# A nanobody against a YdhG-like protein

The target is a YdhG-like domain-containing protein from Gammaproteobacteria, and the sequence may cover only one domain.

Target sequence: MQSDIENKFDAYPADARQRLYEIRRLIFEMADELKLGVITEELKWGEASYCSKIGSPIRLDWKEKHPNQVSLFVHCQTQLMETYKELYADRLAFVGKREIQLPLSAPMPLTELRSCIAMALQYHQLKHLPLLGA

Starting nanobody: QVQLVESGGGLVQSGDSLRLSCTASGRGISIKAMGWYRQAPGKRRELVADIRRGGKTYYADSVKGRFTISRDNTKDTVYLQMNSLKPEDTAVYYCNAETSNIGQFYWGKGTQVTVSS

Backbone model:
């Protein structure tokens, strides 16, 4: 993990940072399962950013203004958010064109989140397929 | 592997104080943070308080001003001083330890705290 990202997450409450670490682990597990090689992990514009060579960035954060949730962000100009909304509107919470909200009080929605992460990590291979290949 | 042993739970009356302790043990593993969660019957587990190796703390709003978390760095032991206890504090309290390995967390078996009116 990049030291500036670890320092940022370690400043958060335990439940928030532990959930962010769980999602981070899921990103690296999906990259390994999909054989995507190295994930670029870096702090961009104050957010932890994760990207494969063939994907669109995933960003993770927690905001003090919304203390009981963490967020997964995608690039607003991709088809990712509209695809996620089409597939998972009744199971995930979305804000605008880039944000999935993940309440800390709920179990992590592993099936849906694995799908969303896989699409982002492979975005440029999938962007011409209906529902990004789903 | 890290093992967590909690102690200090019990039955007390409203307004009483109680002190929980939890010791982390595990050879060759550094503990960077410890904390307390609780789970009341029919409710989800919630963070109560946590403390990092550098001493930075966090408290849930429901316990601020009544509970104090502290850590003995020489023993990898965390304490929760619970003052002005209320019946709504009744729960199983779980110790949680976060290691220096990213994303690695351990849980204790829990200790019952019961606050009667």
């Amino acid at each position: 993990m990049q030291s500036d990202i670890e320092n940022k997450f370690d400043a958060y409450p335990a439940d928030a940072r532990q959930r962010l670490y769980e999602i981070r682990r899921l990103i690296f597990e999906m990259a390994d399962e999909l054989k995507l090689g190295v994930i670029t992990e870096e702090l961009k514009w104050g957010e932890a950013s994760y990207c494969s060579k063939i994907g669109s960035p995933i960003r993770l954060d927690w905001k003090e203004k919304h203390p009981n949730q963490v967020s997964l962000f995608v690039h607003c100009q991709t088809q990712l958010m509209e695809t996620y909304k089409e597939l998972y509107a009744d199971r995930l919470a979305f804000v605008g064109k880039r944000e999935i909200q993940l309440p800390l009080s709920a179990p992590m929605p592993l099936t849906e989140l694995r799908s969303c992460i896989a699409m982002a990590l492979q975005y440029h291979q999938l962007k011409h397929l209906p529902l990004l290949g789903a | 592997q890290v093992q967590l042993v909690e102690s200090g739970g019990g039955l007390v009356q409203s307004g009483d104080s109680l002190r929980l302790s939890c010791t982390a043990s595990g050879r060759g593993i550094s503990i960077k943070a410890m904390g307390w969660y609780r789970q009341a019957p029919g409710k989800r587990r919630e963070l109560v308080a946590d403390i990092r190796r550098g001493g930075k703390t966090y408290y849930a709003d429901s316990v601020k001003g009544r509970f104090t978390i502290s850590r003995d760095n020489t023993k990898d032991t965390v304490y929760l001083q619970m003052n002005s206890l209320k019946p709504e504090d009744t729960a199983v309290y779980y110790c949680n330890a976060e290691t220096s390995n990213i994303g690695q967390f351990y849980w204790g078996k829990g200790t019952q705290v019961t606050v009667s009116s």

The site is mainly helical, running from target E6 to about R24, with loop residues such as M1, P13 and S105 also taking part. Numbering is sequential along each chain and follows no antibody scheme.

All structures and changes in binding are computed, and none has been confirmed by measurement. Each round is compared with the baseline, the best design up to that point.

## CDR3 along the target helix

Round 1 makes G103L, which is expected to leave affinity about the same. The binder keeps its backbone hydrogen bond to target R25, and the leucine adds packing against target Y21. Meanwhile binder I102 loses contact with target E6, and binder R52 loses a hydrogen bond to the backbone of target Y12. These changes may cancel out, and G103 stays.

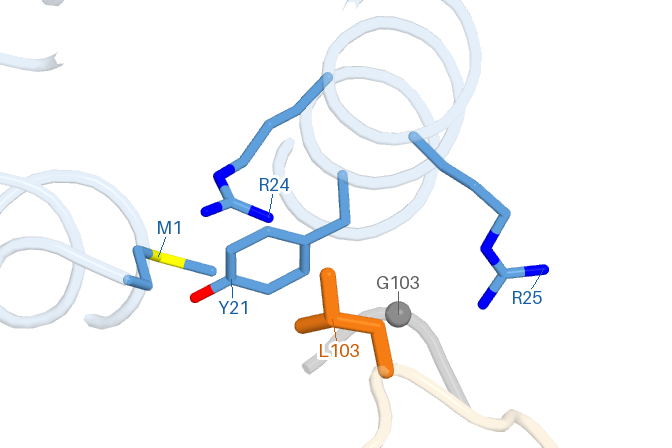
G103L near target M1, Y21, R24 and R25, with the old side chain in gray, the new one in orange and target residues in blue. Dashes in these pictures mark polar contacts in a single prediction; some don't hold up in repeat predictions, and the text doesn't count them.

In round 2, F105D is computed to be strongly unfavorable. The binder's phenylalanine lies against target Q18 and Y21, whereas aspartate only grazes Q18. A short, charged side chain probably cannot cover the surface that the ring does.

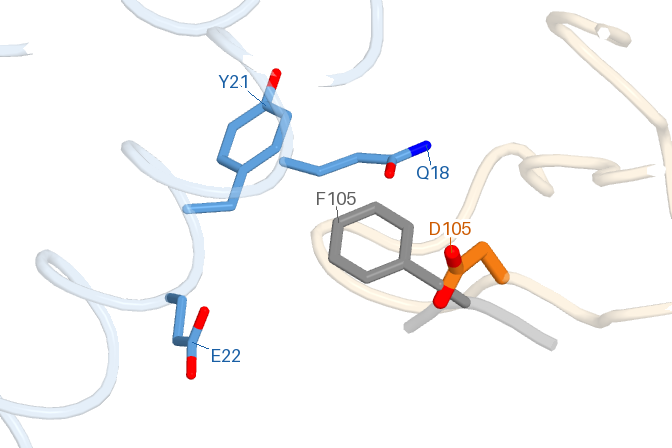
F105D with target Q18, Y21 and E22.

With I102T, in round 3, the nanobody is far less likely to bind, by the model. The isoleucine packs against target M1, E6 and Y21, and the variant yields no reliable placement. Threonine is similarly branched but smaller and polar, which suggests that this spot needs nonpolar bulk.

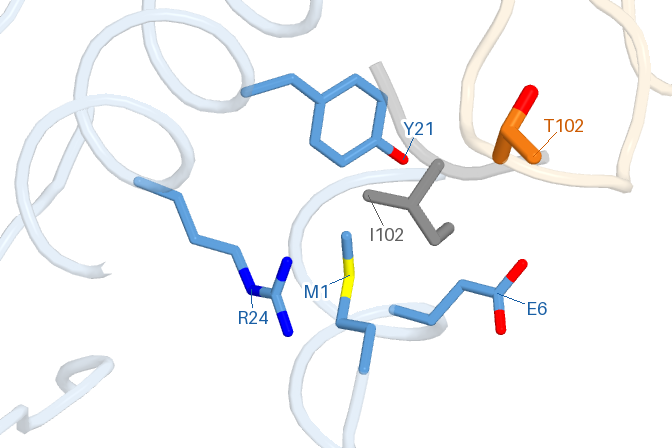
I102T with target M1, E6, Y21 and R24.

Round 4 tries F105K, which is expected to reduce affinity sharply. The model cannot settle on a complex, so lysine's contacts are unknown. Both charges now fare poorly here, pointing to loss of the ring against target Q18 and Y21 as the likely cause.

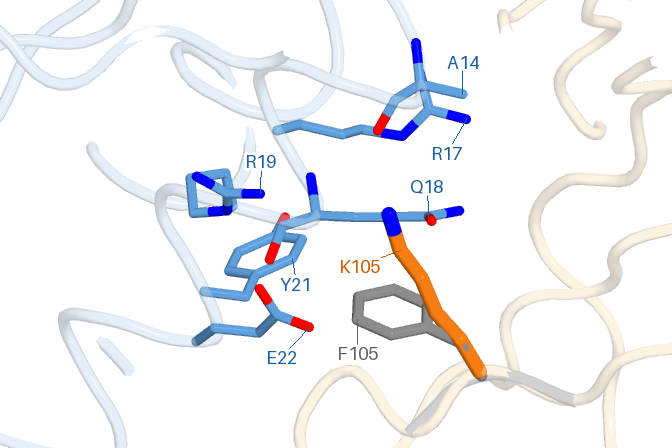
F105K overlaid on the earlier pose, with target A14, R17, Q18, R19, Y21 and E22.

E98L, in round 5, is computed to be highly unfavorable. The binder's glutamate forms a salt bridge with target R17 and a hydrogen bond to Q18, although it also sits near the like-charged target D10. Leucine can supply neither bond, which may be why no dependable complex emerges.

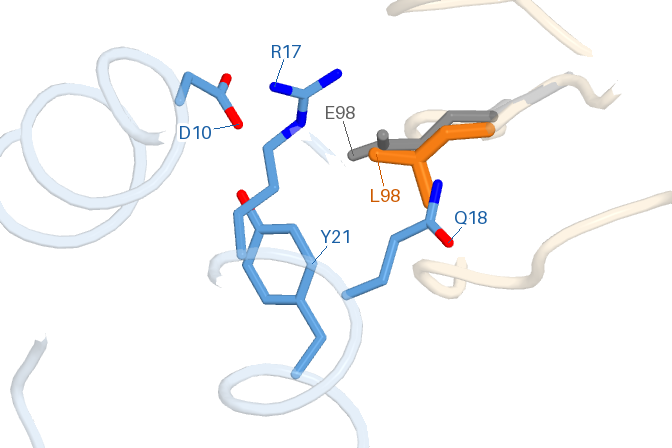
E98L overlaid on the earlier pose, with target D10, R17, Q18 and Y21.

## CDR2 around target P13 and A14

Round 6 introduces D50Y, and binding becomes much less likely, by the model. Binder D50 packs against target A14, hydrogen-bonds to its backbone and pairs with target R17. Tyrosine removes the charge and adds considerable bulk, and the variant cannot be placed with confidence.

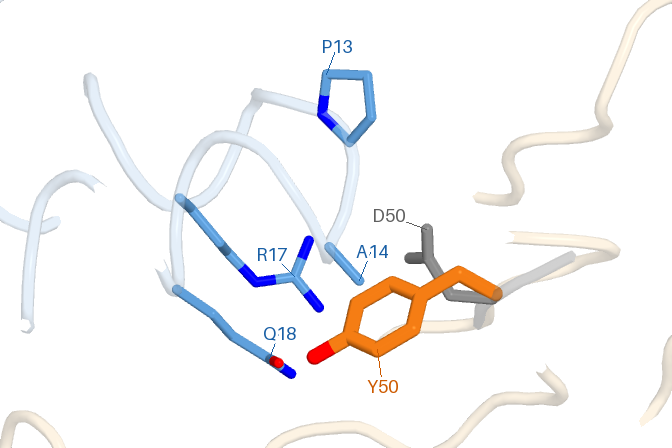
D50Y overlaid on the earlier pose, with target P13, A14, R17 and Q18.

A large reduction in affinity is expected from Y58H in round 7. The binder's tyrosine rests on target P13, a common pairing of an aromatic face with a proline ring. Histidine is smaller and more polar and may stack less well, but the modelled complex is too uncertain to show this.

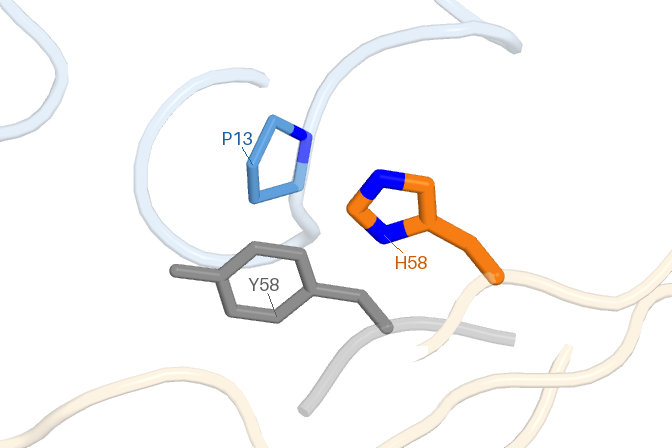
Y58H with target P13.

Round 8 tests D50Q, which is computed to be very unfavorable. Glutamine can still form hydrogen bonds, but it is longer and cannot make the salt bridge to target R17. No credible pose results, so polarity alone seems insufficient.

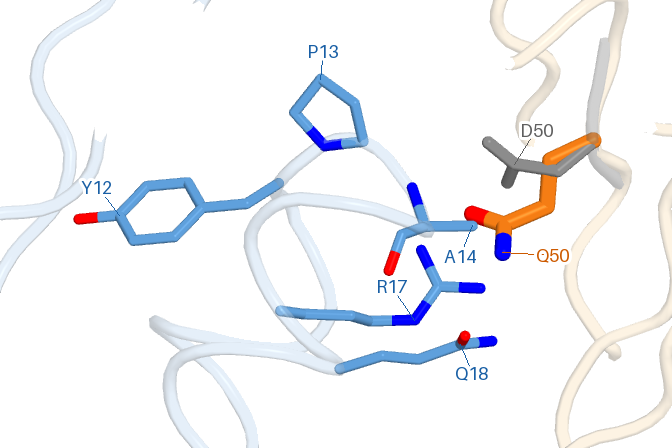
D50Q overlaid on the earlier pose, with target Y12, P13, A14, R17 and Q18.

In round 9, D50M is expected to reduce affinity greatly, again leaving the pose unresolved. A flexible, nonpolar side chain cannot replace aspartate's bonds to target A14 and R17. All three replacements are both larger and uncharged, so the effects of size and charge cannot be separated. The starting design remains the baseline.

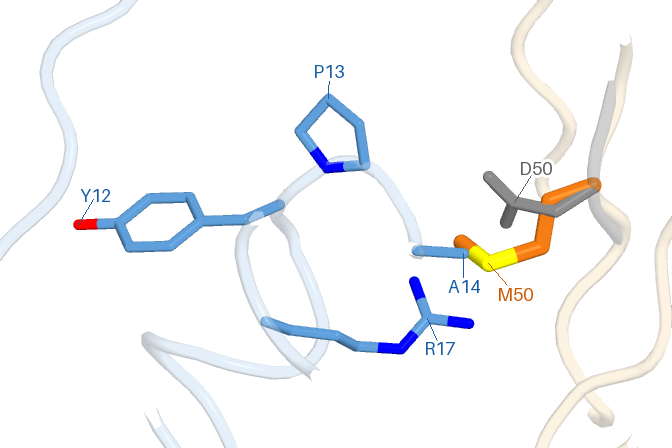
D50M overlaid on the earlier pose, with target Y12, P13, A14 and R17.

## CDR3 beside target R17 and Q18

Round 10 makes E98D, which is expected to enhance affinity. Aspartate keeps the salt bridge to target R17 and the hydrogen bond to Q18, while its packing shifts from R17 to Q18. One methylene shorter, it no longer lies close to target D10, so it plausibly keeps the attraction while shedding a repulsion. E98D enters the baseline.

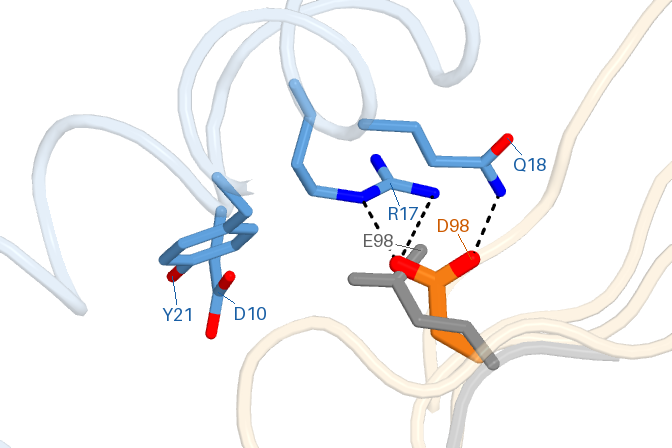
E98D with target D10, R17, Q18 and Y21.

F105W, in round 11, is computed to be favorable. In the current baseline the phenylalanine touches target Q18 and E22. Tryptophan covers both and reaches Y21 as well, and binder G103 regains its backbone hydrogen bond to target R25. Together with the aspartate and lysine results, this suggests that the surface suits a broad aromatic ring. The baseline becomes E98D/F105W.

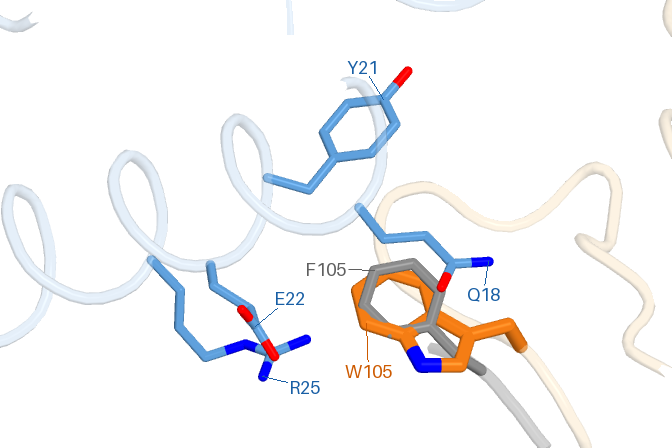
F105W with target Q18, Y21, E22 and R25.

After D98G in round 12, the design is far less likely to bind, by the model. Glycine has no side chain to bond with target R17 or Q18, and no trustworthy placement is found. As with leucine, removing the acid appears to cost an anchor, so D98 stays.

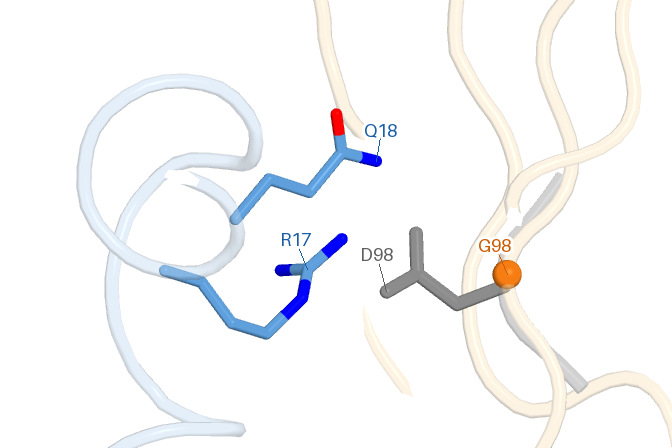
D98G overlaid on the earlier pose, with target R17 and Q18.

## CDR2 beside target A11

Round 13 tries R52L, which is computed to be roughly neutral. The binder's arginine hydrogen-bonds to the backbone of target A11 and Y12 and packs on Y12, but it brings a positive charge near target R17. Leucine simply rests against A11, and binder D50 recovers a salt bridge to R17 that the current baseline lacks. Relief of repulsion may offset the lost bonds. The baseline is unchanged.

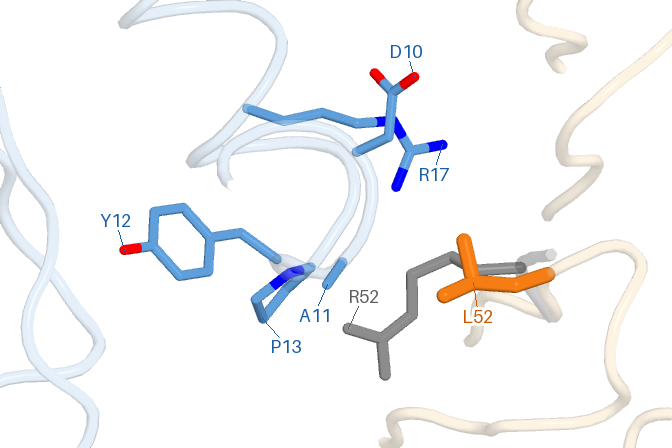
R52L with target D10, A11, Y12, P13 and R17.

In round 14, R52T is expected to enhance affinity. Like leucine, threonine contacts target A11 and lets the D50 salt bridge return, so removing the charge cannot be the whole explanation. In addition, binder Y37 now packs against target A14, and binder R53 pairs with target E6. The smaller side chain may let these residues settle more closely. R52T is carried forward.

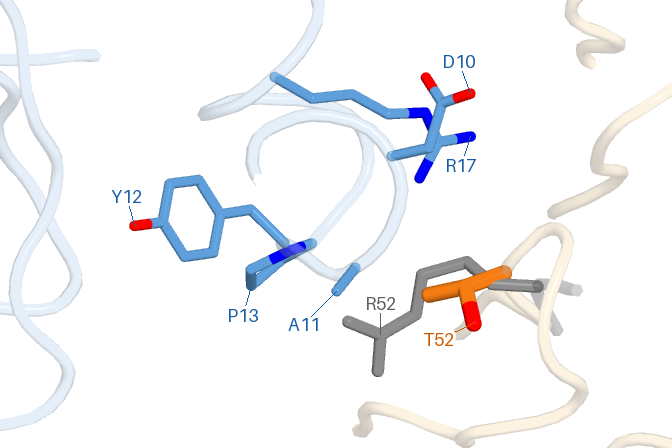
R52T with target D10, A11, Y12, P13 and R17.

## The base of CDR3

Round 15 introduces N96R, which is computed to be strongly unfavorable. Arginine keeps the asparagine's hydrogen bond to target Q18 and adds packing there, but places a positive charge near target R17. Binder Y37 gains a hydrogen bond to target D15 while losing its contacts with A14, Q18 and the D15 backbone. Repulsion and crowding probably both contribute, and N96 stays.

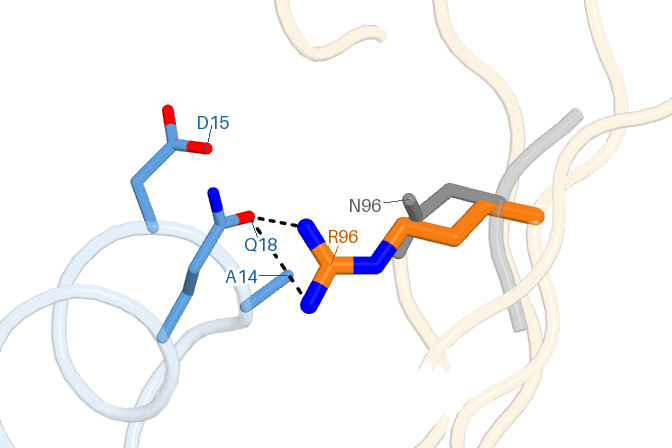
N96R with target A14, D15 and Q18.

## The whole interface

The best design overall is R52T/E98D/F105W. It has a confidently modelled interface and is far more likely to bind than the starting nanobody, by the model.

Final sequence: QVQLVESGGGLVQSGDSLRLSCTASGRGISIKAMGWYRQAPGKRRELVADITRGGKTYYADSVKGRFTISRDNTKDTVYLQMNSLKPEDTAVYYCNADTSNIGQWYWGKGTQVTVSS

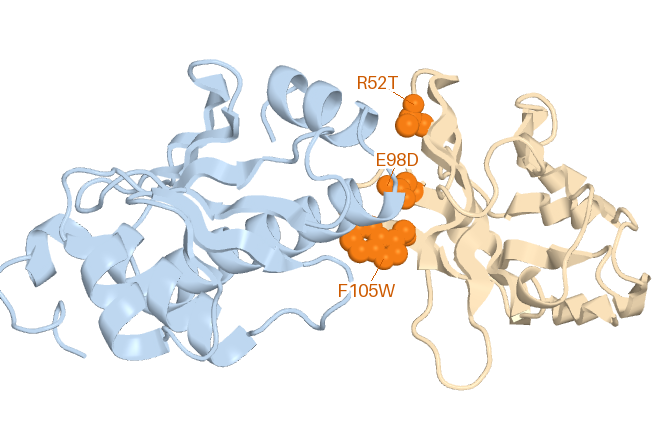
The final complex, with the target in pale blue, the binder in pale orange and the side chains that differ from the start as orange spheres.

The predictions favor short acids at binder positions 50 and 98, both paired with target R17. Target Q18 takes hydrogen bonds from binder Y37, N96 and D98. Around this polar center, they favor a large aromatic at binder 105 over target Q18, Y21 and E22, isoleucine at 102 against target M1 and Y21, tyrosine at 58 on target P13, and a small residue such as threonine at 52. Binder K32 and R53 complement the acidic target E6 and D10, although neither is varied here.

The predictions argue against removing either acid, placing a positive charge near target R17, putting a charged residue at binder 105, or making 58 or 102 smaller and more polar.